Side-chain replacements in a minibinder against a HutD/Ves family protein

The target, a HutD/Ves family protein from an unclassified Mameliella (possibly just one domain of it): MNHACRFIGPEDWTDMAWRNGGGTTSDICAEMRDGTLFWRLSTAIVDRDGPYSVFPGLTRISTVIEGRGTRIAKAGTDDWHEIAPLVPTSIDGTRPIEGRLVNGPVRYLNLFFDPVRLAGRVSVIRLNGSVRSENAPSAIFCVVGRCAIATSPRFSINAKTLAMDIPARTLLTGAATLLSVVLHPT

The 64-residue starting binder: DEKEEKKERKDLFYLLSVELKKIFRKIKERLKKKGNEDGEKAIKIGKKLFKVIIKILYEFFMNS

The binder's first helix lay across target strand residues D27, A30, M32, T36, L37 and R40, and reached the loop at V54 to P56. Its second helix ran past target E11 to M16, and its tail met target R19. All structures and binding effects here, however plausible, were computed and not measured.

The first mutant was K21->L + K55->Y. These binder lysines only grazed target I28 and D15, respectively. Its affinity was estimated to be far lower than that of the starting design. No reliable bound structure emerged, and such faint original contacts did not explain the loss.

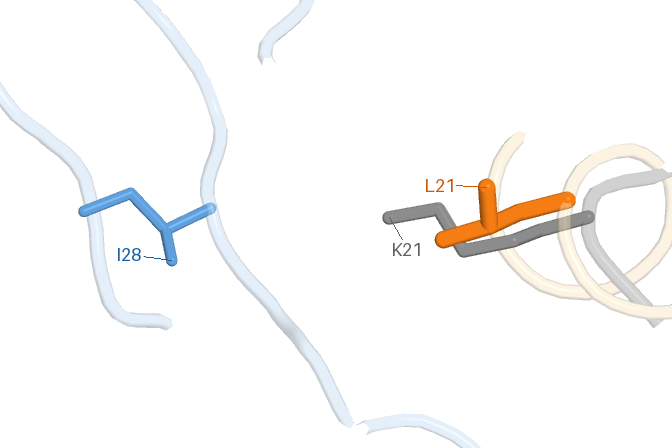
K21->L near target I28, with the old side chain in gray, the new one in orange and the target in blue. Throughout, dashed lines are the polar contacts of just the one model drawn; the discussion ignores those that don't recur across predictions.

Next came K10->Y + F13->R + Y14->W. Binder K10 had hydrogen-bonded to the target's V54 backbone and touched F55, while F13 brushed M16 and D27. Binder Y14 had rested against target D27, L37 and R40, hydrogen-bonding to R40. Of the two designs, the starting one was predicted to bind far better. The mutant could not be placed with confidence. Tryptophan is bulkier and lacks tyrosine's hydroxyl, though either accompanying replacement could have contributed.

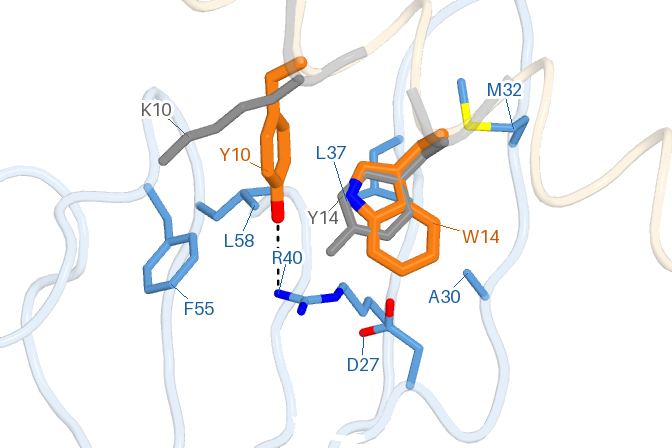
Y14->W and K10->Y, with target residues including D27, L37, R40 and F55.

F13->R + Y14->E altered the same two aromatic residues and left K10 alone. On the prediction, I'd call it a heavy loser, again without a dependable binding mode. Glutamate might have paired with target R40, but it removed a ring and put negative charge near target D27. F13->R, shared with the previous mutant, was also a suspect.

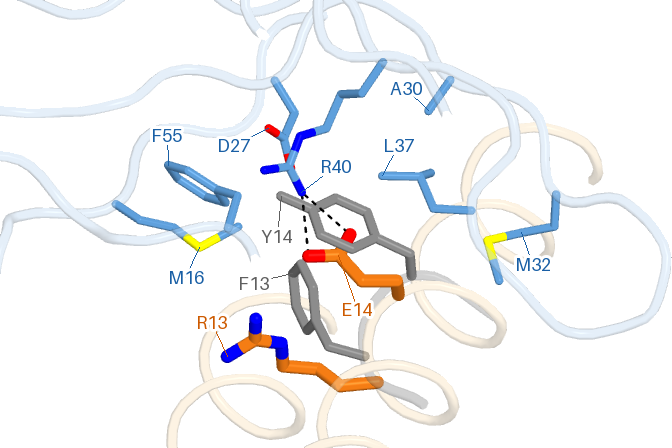
Y14->E and F13->R, with target residues including M16, D27, L37 and R40.

In R25->F + K47->R, binder R25 had no lasting target contact, and K47 had a salt bridge to target D12. With both applied, predicted binding went up. F25 settled against target A4 and D12. R47 kept the salt bridge, leaned on target E11 and hydrogen-bonded to its backbone. The ring probably added buried surface, while arginine's broad guanidinium could serve neighbouring acceptors. Neither replacement was tested alone, and both were carried forward.

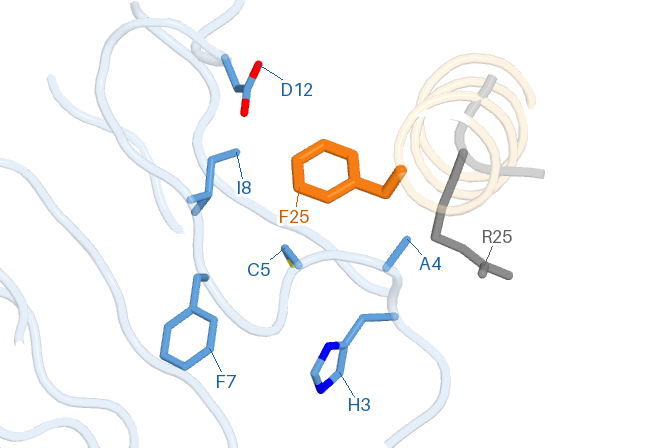
R25->F, with target residues including A4, I8 and D12.

The next mutant was K51->R + Y58->Q. Binder K51 had hydrogen-bonded to the backbone of target E11 and W13 and touched D12, and Y58 lay on target M16. Under these replacements, the modelled interaction was disfavoured relative to the best design so far. R51 kept the E11 bond but lost W13, and Q58 still reached M16. Binder D11 also lost its bond to target L37. Lysine's compact tip may have suited that backbone niche better, though losing the ring at 58 could also have mattered.

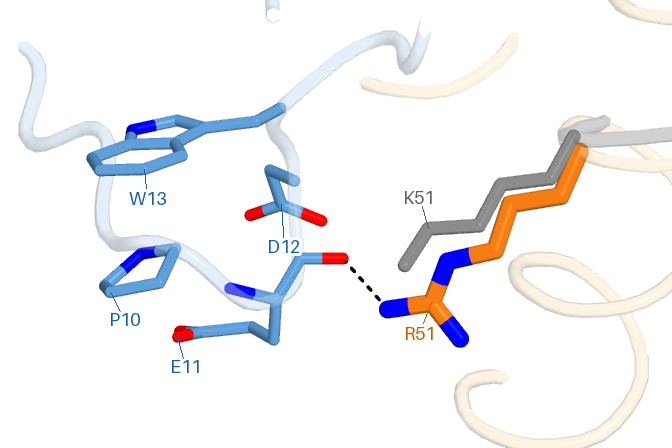
K51->R beside target P10, E11, D12 and W13.

F50->K + N63->P replaced a ring resting on target T14 and an asparagine that held target R19 through both backbone and side chain. This likely made the binder neither tighter nor looser, and it was not kept. K50 formed a salt bridge with target D12 while binder K28 lost its own, perhaps an even trade. P63 retained the backbone bond to R19.

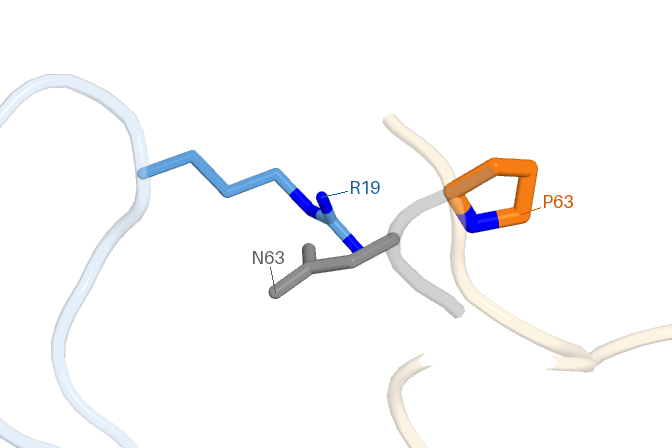
N63->P beside target R19.

With K22->Y + K51->F, the binder gave up a lysine hydrogen-bonded to target N2 and the one bonded to the E11 and W13 backbone. Affinity was estimated to be far below that of the best design so far, and no trustworthy complex was obtained. Phenylalanine cannot donate hydrogen bonds to backbone carbonyls, a plausible cause, although the replacement at 22 could not be cleared.

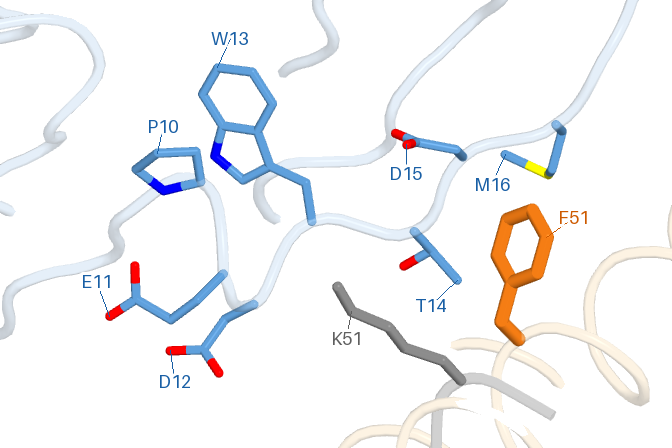
K51->F along the target stretch from P10 to M16.

Y14->R + K21->R + K51->G changed the tyrosine next to target R40, a lysine by then bonded to the target's I28 backbone, and K51 again. Between this mutant and the best design so far, the prediction strongly preferred the latter. The mutant's placement was unreliable. Arginine at 14 would have faced the positive R40, and glycine at 51 removed the donor and could have loosened the helix. The result said little about position 21 itself.

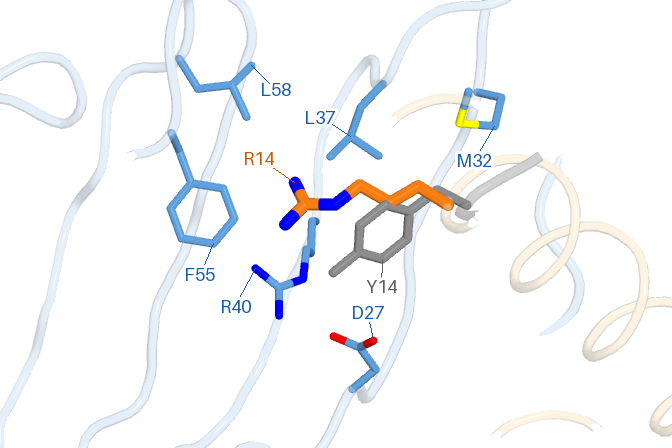
Y14->R laid onto the earlier design's pose, with target residues including D27, M32, L37 and R40.

Then came D11->N + K21->R. Binder D11 had touched target T36 and hydrogen-bonded to the L37 backbone, while K21 had its bond to I28. I'd call this pair a predicted winner. N11 bonded to the backbone of target G35 instead. R21 lay against target C5 and bonded to the backbone of D12, D27 and I28. Arginine's reach and extra donors probably let it bridge these stretches, though removing the charge at 11 may have helped too. Both joined the best design so far.

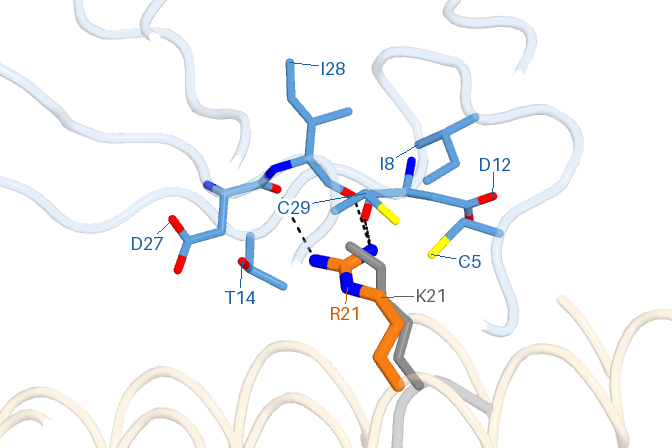
K21->R among target residues including C5, D12, D27 and I28.

In K3->L + I54->V, binder K3 had made no persistent target contact, and I54 sat against target T14. Computed binding stayed about flat, and the pair was dropped. L3 remained out of contact and V54 still met T14, so isoleucine's extra methyl apparently mattered little.

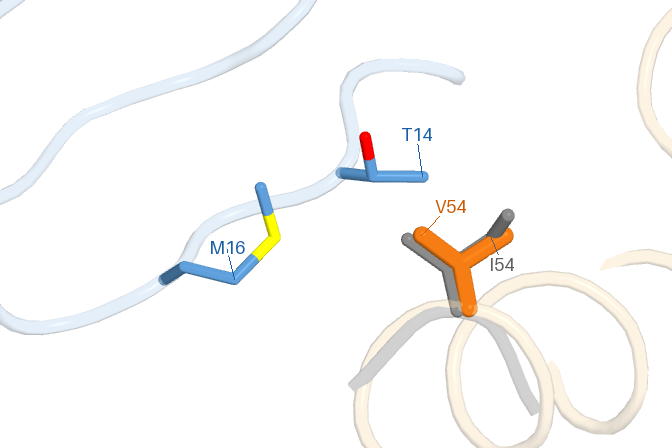
I54->V near target T14 and M16.

K6->L + D38->E + N63->G changed two binder residues without regular target contacts, plus the asparagine against target R19. The predicted interaction was essentially unaffected, so these were not kept. L6 reached target V54 and P56 with no evident net benefit, and E38 stayed clear. G63 preserved the backbone bond to R19, as proline had, suggesting that the side chain there was dispensable.

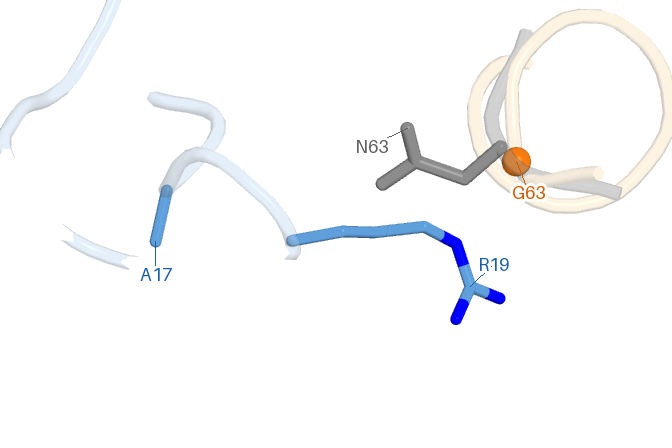
N63->G near target A17 and R19.

Next was L15->V + K28->E. Binder L15 had nestled against target M32 and G35, and K28 had a salt bridge to target D12. The pair likely made the binder much looser than the best design so far. V15 only skimmed its former partners, E28 lost contact, and binder R21 lost its backbone bonds. Valine was probably too short, and glutamate would have been repelled by D12.

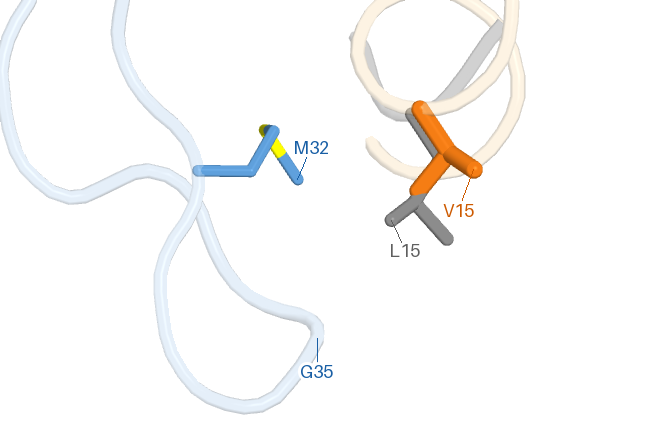
L15->V beside target M32 and G35.

L15->F + R47->Y changed the same leucine and the arginine engaging target E11 and D12. Estimated affinity was far lower than that of the best design so far. F15 hardly reached target M32, and binder Y14 lost contact with it. Y47 touched and hydrogen-bonded to target D12, but the salt bridge and the E11 bond were gone. A poorly fitting ring at 15, lost charge at 47, or both could have been responsible.

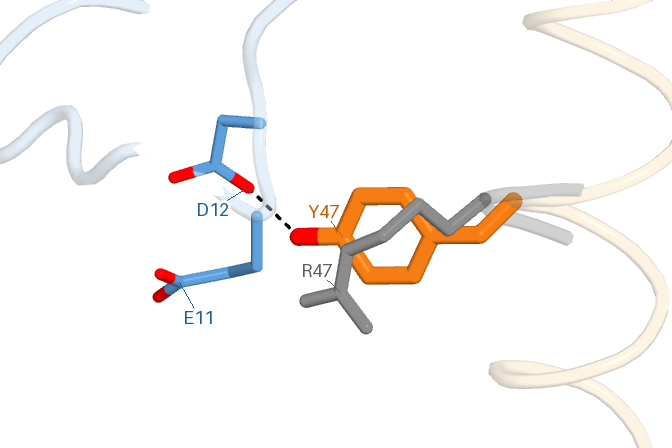
R47->Y beside target E11 and D12.

L15->V + R21->L shortened the side chain on target M32 and replaced the arginine bonded to the D12, D27 and I28 backbone. The best design so far was predicted to be much the better binder of the two. V15 again made only glancing contact, and L21 just brushed target A4. Leucine has no side-chain donor, which could also explain the earlier K21->L result, though neither mutant isolated it.

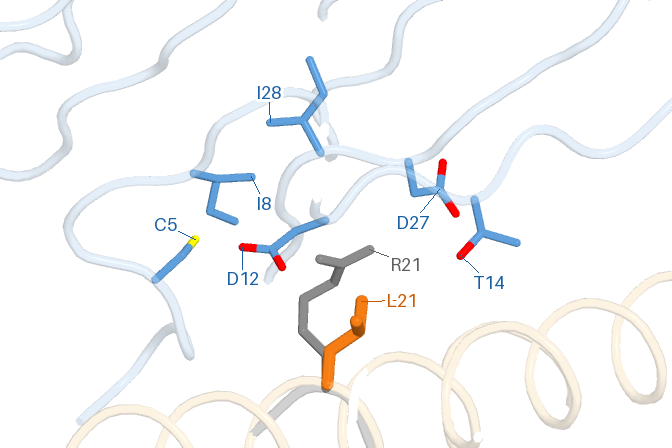
R21->L, with target residues including C5, D12, D27 and I28.

In K10->I + F24->Y + N63->G, binder K10 had bonded to the target's V54 backbone, F24 had only grazed target D12, and N63 lay against target R19. Going by the model, I'd call this one a winner, and all three were kept. I10 rested on target F55, while binder K6 took over the V54 bond. Y24 pressed against D12 and hydrogen-bonded to it, G63 kept the R19 bond, and binder Y14 gained a bond to target D27. Since N63->G had appeared in a neutral mutant, I suspect the nonpolar contact at 10, the hydroxyl at 24, or both.

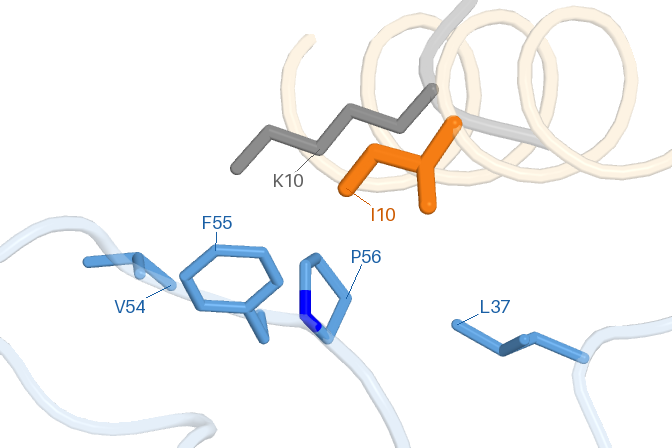
K10->I near target L37, V54, F55 and P56.

That mutant was the overall best, predicted to bind far better than the starting design and with a confidently modelled interface. It carried K10->I + D11->N + K21->R + F24->Y + R25->F + K47->R + N63->G.

Its sequence: DEKEEKKERINLFYLLSVELRKIYFKIKERLKKKGNEDGEKAIKIGRKLFKVIIKILYEFFMGS

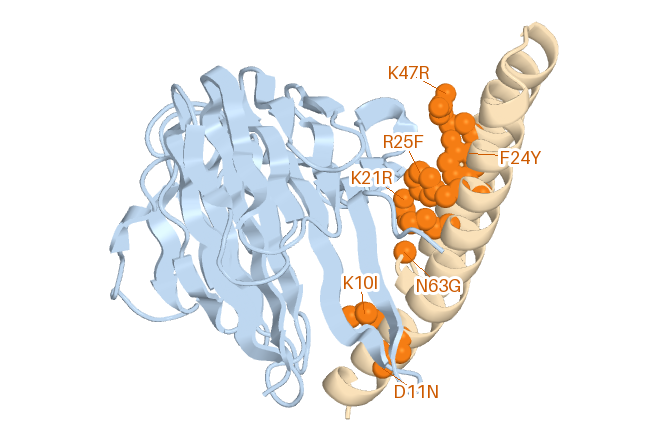
The final complex, with the target in pale blue, the binder in pale orange and the side chains that differ from the start as orange spheres.

For this target, the predictions favored a nonpolar patch combined with hydrogen-bond donors. On the first helix, that meant Y14 bonding to target D27 and R40, L15 and V18 against target M32, I10 on F55, and N11 and R21 bonding to the target's backbone. Around the target's acidic E11 and D12, they favored positive K28, R47 and K51, with the rings of Y24 and F25 alongside. Binder F50 and I54 covered target T14, and Y58 covered M16. Positions 3, 38, 50, 54 and 63 looked tolerant of the replacements tried.

The predictions argued against replacing binder Y14 or K51, shrinking or enlarging L15, putting leucine at 21, or giving up positive charge at 28 or 47. Every mutant changed several residues, so these preferences remain inferences from combinations.